# Reshaping a helical minibinder for a SipW-cognate class signal peptide

The target, a SipW-cognate class signal peptide from Geodermatophilus siccatus: MNPRRSALALALALPASLLLGPAQPAAAFGGHTVTVTGGIVLNDDEGDFDNPSQSGIDFTRKMGLTHLAPSSSIFVSYCHGDEVRGEFTVTATLQANDDVVWQPHLKLYEGASCDTSDLDGELSGQFRTLPPNFHQEARIFVPNSDEGGDWASVRYDVIHDVA

The starting binder, 93 residues long: DEEKQNIRIQIDDIKKAIKKLKELKKKGEITRIDIEEGIIILSFFIEEMKKYIPGPEELRKYFKPSDDPSDLAQQIINILEIMLELLEKKLKQ

The two are predicted to dock like this:
Amino acid sequence: MNPRRSALALALALPASLLLGPAQPAAAFGGHTVTVTGGIVLNDDEGDFDNPSQSGIDFTRKMGLTHLAPSSSIFVSYCHGDEVRGEFTVTATLQANDDVVWQPHLKLYEGASCDTSDLDGELSGQFRTLPPNFHQEARIFVPNSDEGGDWASVRYDVIHDVA
Amino acid sequence: DEEKQNIRIQIDDIKKAIKKLKELKKKGEITRIDIEEGIIILSFFIEEMKKYIPGPEELRKYFKPSDDPSDLAQQIINILEIMLELLEKKLKQ
């Protein structure tokens, strides 16, 4: 038996036009792309002689949605100082009317290492509706304590593009 | 671990797509529009999978022309199932 080599991958570059038939325009249906772009910042206020230290990263994540496969999520995790972890999730679902309904979720963990399962705070935001070719700016914030404890903050934009 | 969680998300999304395609195929309700959407979402999955596994675009080689939407749907299902095997293997590393 001779399994096909990588040369067969070139056949996949052709299939879309063959599968759609000759009467279909090349862009008759586009996917919906939901882009989540922003930054997560974590603060680790240990209350010692050092200033509270904080750091963060920027991120860009994309979800491809169709009415056949209408929902997906993005996930961002950031570890600050080996002890504080933030987990940011956005779920999105394409509706029959082509709106996207999305919801954020932010979790804050702290422990001896960022591998900790010690959940110190979390917040699920409200569901929001995002029409085609619009964007929405948002923030979500999770404190750990009442008085200068650890916290997580995300500022982000959710962008709905239809091809 | 961010990478592992993103792989789990991808696995879940692929499983849902397989389930939907199998339901439509069983009912005899696969349309050309469903095939077009299946190809679009396959392209999305390949692009996301490339972040973690080299060469997933090679999986398109298993896709052959056909006039039968049910056959095309089965081919898409077969490719998605291979993607699941690769992603599940990667998750266990």

The site combines target strands, which carry R61, G64, S72 and F75 to S77, with loops at F29 to G31 and T66 to A69. The binder's first helix runs past R61, F75 and S72 to L68, while its second lies against both loops. Each mutant is built from and compared with the best design so far, called the template. All structures and binding changes here are computed predictions, not laboratory observations.

## 1. E2→R/I40→V

The binder is changed by E2→R/I40→V, and the predicted result is severely impaired binding. In the template, binder E2 forms a salt bridge with target R61, lies along F75 to S77 and hydrogen-bonds to the S77 backbone. Binder I40 rests on target F29, G30 and T66.

The mutant has no reliable docked position. Arginine may repel R61 and valine may leave a gap, but their effects cannot be separated.

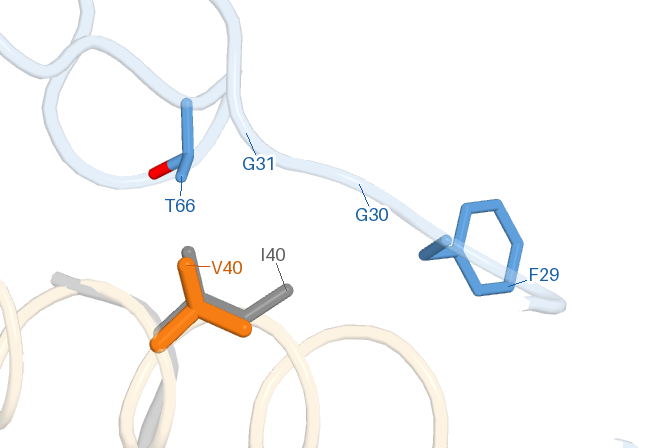
I40→V, overlaid on the template's pose near target F29, G30, G31 and T66, with the old side chain gray, the new one orange and target residues blue. The close-ups each come from a single predicted structure, whose polar contacts are dashed; a bond that most other predictions lack is treated as absent in the text.

## 2. D13→N

Against the target, D13→N makes for an essentially unchanged binder in the prediction. Although the pose moves, asparagine sits against target S72 and hydrogen-bonds to it, just as aspartate does. A hydroxyl can pair with either side chain, so the charge seems dispensable. The template keeps D13.

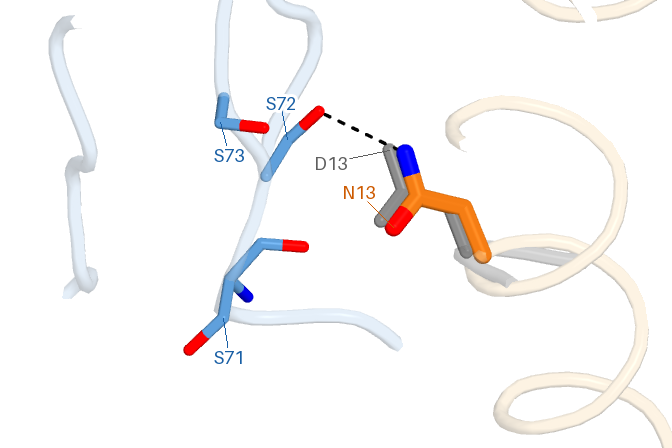
D13→N beside target S71, S72 and S73.

## 3. L24→V

The modelled interaction between the target and the L24→V mutant suffers greatly. Binder L24, in the first helix, only grazes target L68. Valine makes no lasting contact, and the binder shifts.

So faint a contact hardly explains the loss. Valine is shorter and less suited to helices, so it may disturb the binder's own structure.

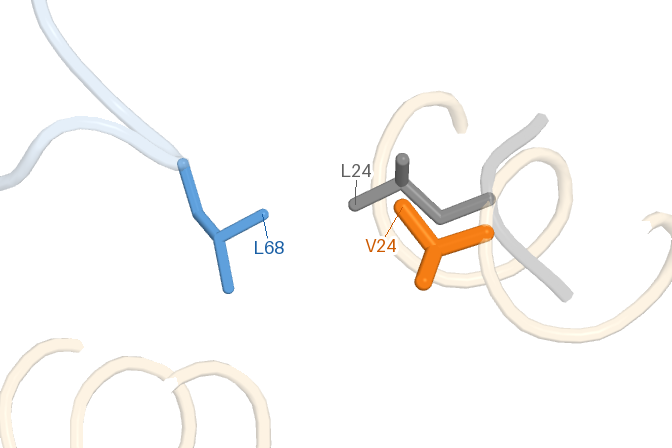
L24→V near target L68.

## 4. Q5→W/I40→Y/I41→V

In terms of predicted binding, Q5→W/I40→Y/I41→V is a clear step backward from the template. Binder W5 lies against target F75, as glutamine does. Y40 keeps target F29 and T66, trades G30 for G31 and G64, and hydrogen-bonds to T33 and the H32 backbone. V41 retains target T66 but loses A69.

The pose changes, perhaps to accommodate the larger rings. Whichever swap is responsible, new hydrogen bonds do not guarantee a better design.

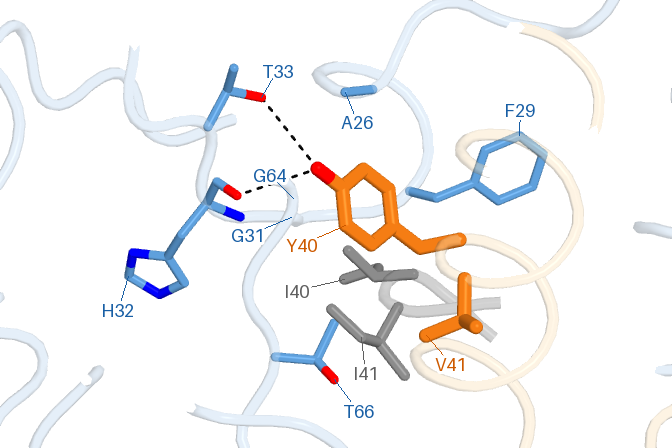
I40→Y/I41→V among target F29, G31, H32, T33, G64 and T66.

## 5. K20→D/L21→D/F44→K

For K20→D/L21→D/F44→K, the computed binding outlook is strongly negative. In the template, binder K20 and L21 lean on target L68, while F44 covers target G31 and G64. Glycine leaves the backbone exposed, offering a flat surface for an aromatic ring.

No dependable pose emerges for the mutant. Short carboxylates beside a leucine and a charge in place of the ring could each be costly.

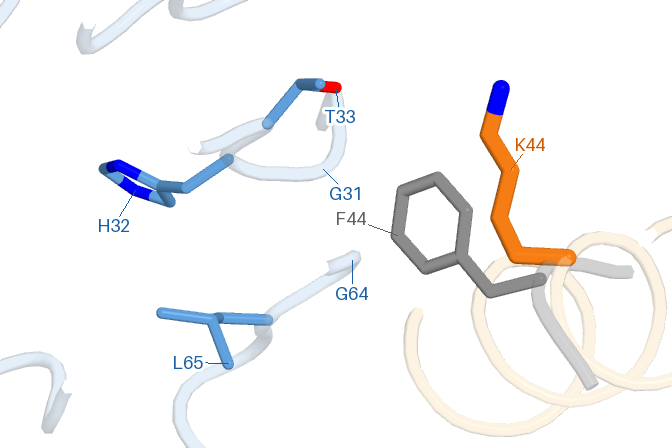
F44→K, overlaid on the template's pose near target G31, H32, T33, G64 and L65.

## 6. Q5→L/R60→N

The Q5→L/R60→N mutant, set against the template, is predicted to be a far weaker binder. Binder Q5 lies against target F75, whereas R60, in the third helix, has no persistent partner on the target. The mutant cannot be placed with confidence. Leucine would seem a reasonable neighbor for phenylalanine, so the contacts leave this result unexplained.

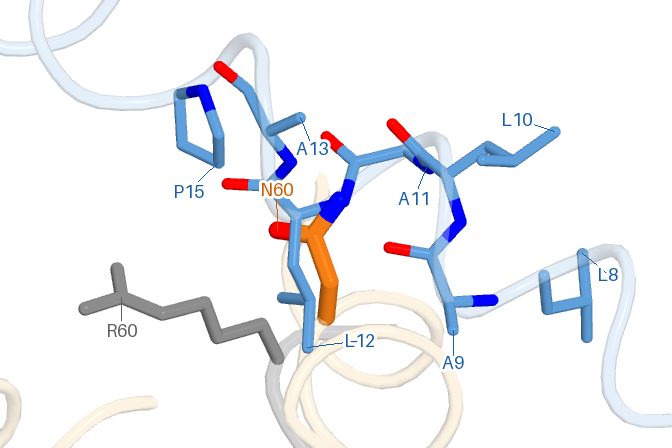
R60→N, overlaid on the template's pose near target L8 to A13 and P15.

## 7. K20→H/F44→L/E58→R

The binder is changed by K20→H/F44→L/E58→R, and a steep fall in predicted binding follows. Binder K20 normally meets target L68 and F44 covers G31 and G64, while E58 has no stable target contact. The mutant's placement is uncertain. Leucine preserves hydrophobicity but not the flat face of F44, which may matter, though the other swaps could also contribute.

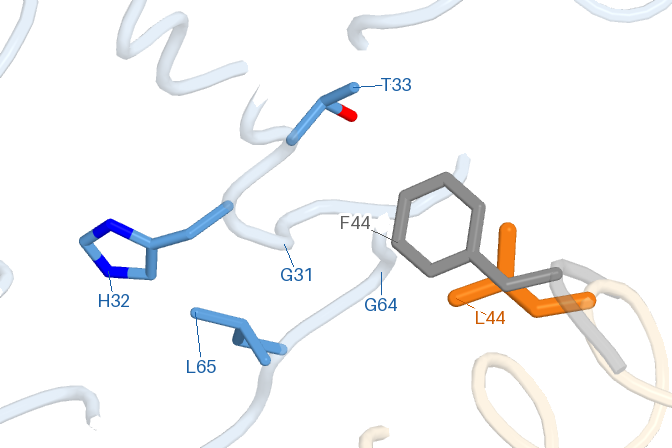
F44→L near target G31, H32, T33, G64 and L65.

## 8. E36→Y/F44→Q

Against the target, E36→Y/F44→Q is expected to make a much worse binder. Binder E36, in the second helix, does not consistently touch the target, and the mutant finds no convincing pose. Replacing the ring over target G31 and G64 with a flexible, polar amide is the more direct suspect, but it is not tested alone.

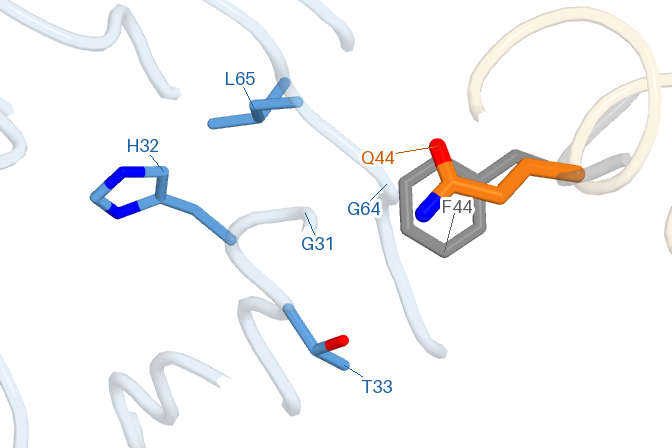
F44→Q, overlaid on the template's pose near target G31, H32, T33, G64 and L65.

## 9. F44→Q/E58→K/K61→D

The predicted interaction between the target and the F44→Q/E58→K/K61→D mutant deteriorates sharply. Binder E58 and K61 reverse their charges in the third helix, where neither holds on to the target. Again the docking is unresolved. The swap shared with the previous mutant strengthens the suspicion that target G31 and G64 are better covered by phenylalanine.

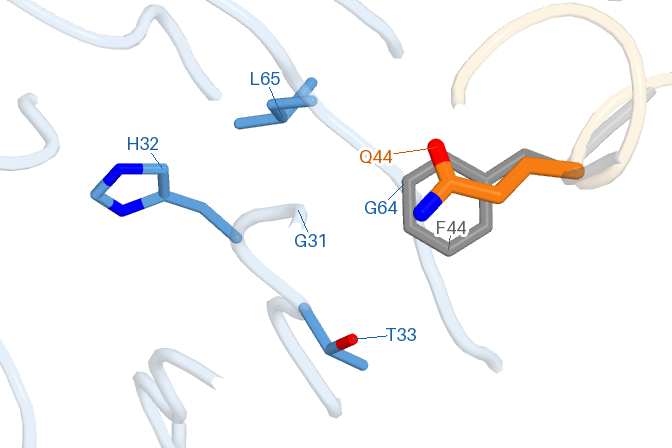
F44→Q, superimposed on the template's pose beside target G31, H32, T33, G64 and L65.

## 10. N6→I/E58→I

In terms of modelled binding, N6→I/E58→I is a long step backward. Binder N6 hydrogen-bonds to the backbone of target F75, while E58 makes no regular contact. The mutant has no trustworthy pose. An isoleucine side chain cannot form that bond and might leave a backbone group unpaired, although an effect from position 58 remains possible.

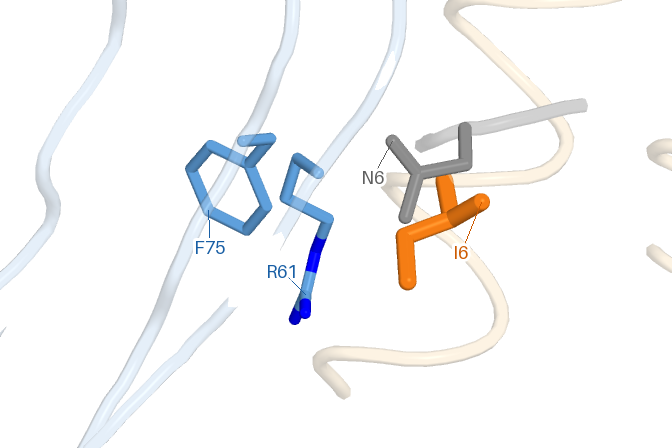
N6→I near target R61 and F75.

## 11. E2→K/R60→H

For E2→K/R60→H, the predicted binding outlook is very poor, and no well-defined complex forms. Binder R60 has no target contact to lose, but lysine at position 2 replaces the salt bridge to target R61 with a like charge. Both mutants with a positive residue here fare badly, which suggests a preference for an acid, though each carries a second swap.

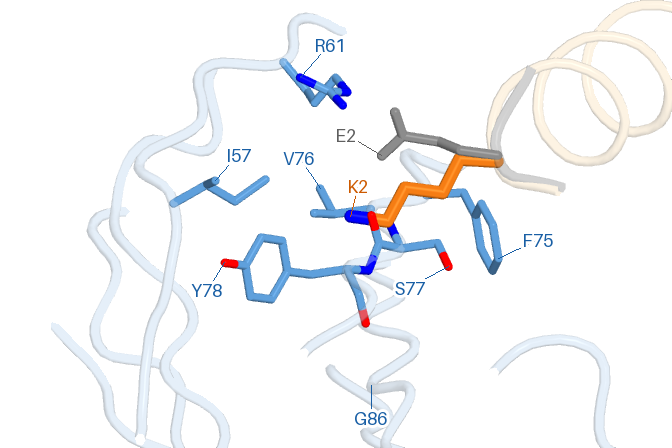
E2→K, overlaid on the template's pose near target R61 and F75 to Y78.

## 12. I41→S

The I41→S mutant, set against the template, is a far weaker binder by prediction. Binder I41 nestles against target T66 and A69, and with serine the binder has no secure placement. Serine offers much less nonpolar surface, and this particular template apparently cannot make up the difference.

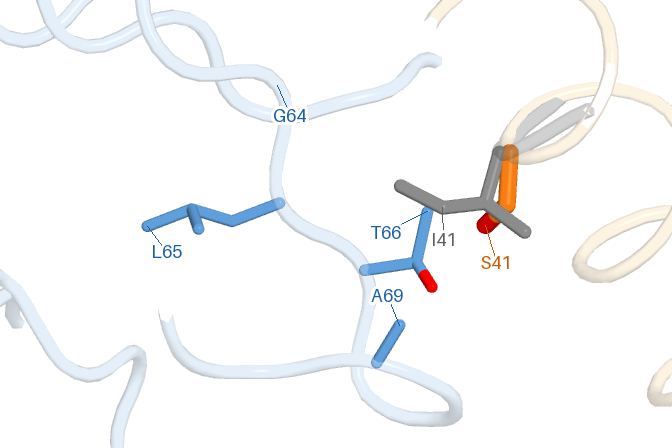
I41→S, overlaid on the template's pose near target G64, L65, T66 and A69.

## 13. L72→E

The binder is changed by L72→E, and what follows is a clear enhancement of predicted binding. Position 72 lies in the binder's fourth helix, and neither residue makes sustained contact with the target. The pose shifts, so the benefit may be indirect; the contacts do not explain it. This mutant becomes the template.

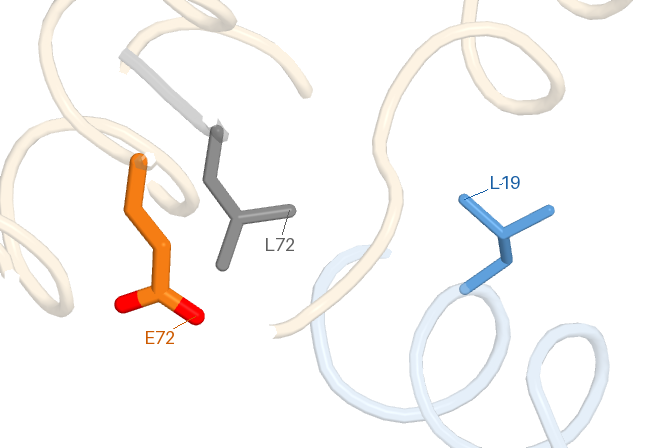
L72→E with target L19.

## 14. D13→N/F45→Y

Against the target, D13→N/F45→Y makes for a better binder in the model. Binder N13 preserves the contact and hydrogen bond with target S72. In the second helix, binder F45 has no stable target contact, whereas Y45 just brushes A69, and the pose adjusts.

The earlier neutral result for D13→N points toward the tyrosine, but that test used a different template, so credit remains uncertain. Both swaps are carried forward.

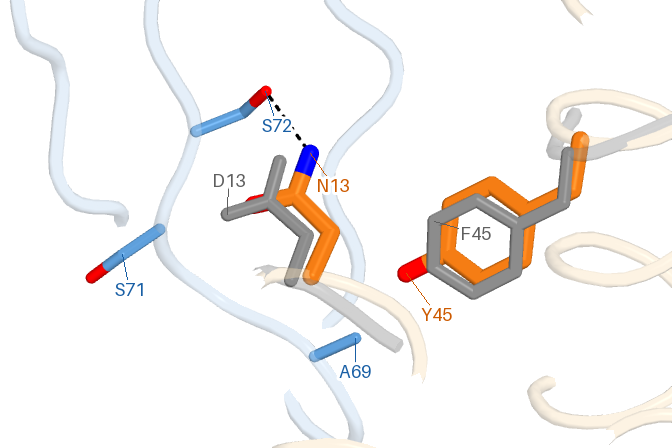
D13→N/F45→Y near target A69, S71 and S72.

## 15. K26→A/I39→K/I41→S

The predicted interaction between the target and the K26→A/I39→K/I41→S mutant benefits clearly. Binder position 26 stays clear of the target, and K39 gives up the contact that isoleucine makes with target L19. S41 replaces nonpolar contact against target T66 and A69 with a hydrogen bond to T66. The binder moves, and its E37 no longer rests on target L68.

I41→S alone is very damaging in the starting design. Here the accompanying or inherited swaps may allow a pose in which its hydroxyl finds a partner. All three swaps enter the template.

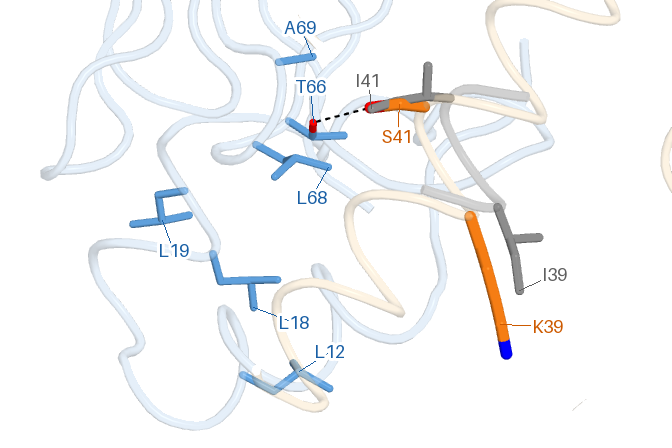
I41→S/I39→K near target L18, L19, T66, L68 and A69.

## 16. I40→L/F44→L

In terms of predicted binding, I40→L/F44→L is a major retreat from the template. Binder I40 now touches target G30 and T66, and F44 touches G64 and T66. In the mutant's altered pose, L40 keeps only T66 and L44 only G64. Both positions remain hydrophobic, so shape probably matters, although the swaps are not tested separately.

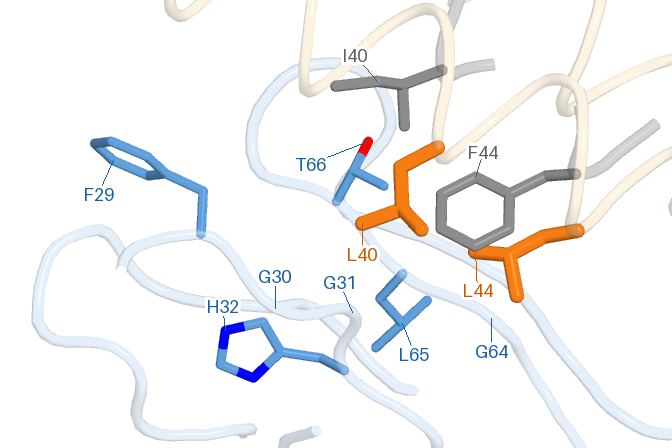
F44→L/I40→L among target F29 to H32 and G64 to T66.

## What the target wants from a binder

The best design is mutant 15, which carries D13→N/K26→A/I39→K/I41→S/F45→Y/L72→E. It is predicted to bind far better than the start, with a confidently modelled interface.

Its sequence: DEEKQNIRIQIDNIKKAIKKLKELKAKGEITRIDIEEGKISLSFYIEEMKKYIPGPEELRKYFKPSDDPSDEAQQIINILEIMLELLEKKLKQ

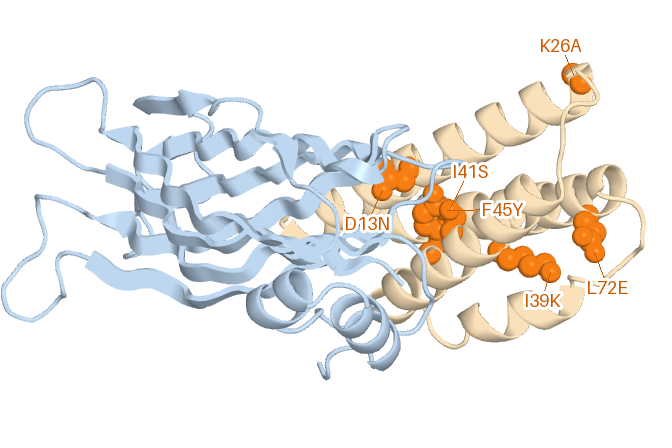
The final complex, with the target pale blue, the binder pale orange and side chains that differ from the start shown as orange spheres.

On the binder's first helix, the predictions favor an acidic E2 facing target R61 and the S77 backbone, Q5 against F75, and a hydrogen-bonding asparagine or aspartate at position 13 for S72. Binder K20 and L21 supply nonpolar surface for target L68, and L24 is best retained.

On the second helix, they favor a branched I40 over target G30 and T66, an aromatic F44 over G64 and T66, and E37 hydrogen-bonding to the H67 backbone. Binder S41 suits target T66 only in the later design's context. Away from direct contact, glutamate is preferred to leucine at binder position 72.

The predictions argue against a positive charge at binder position 2, aspartates facing target L68, and replacing N6, I40 or F44, although this evidence comes from combined swaps.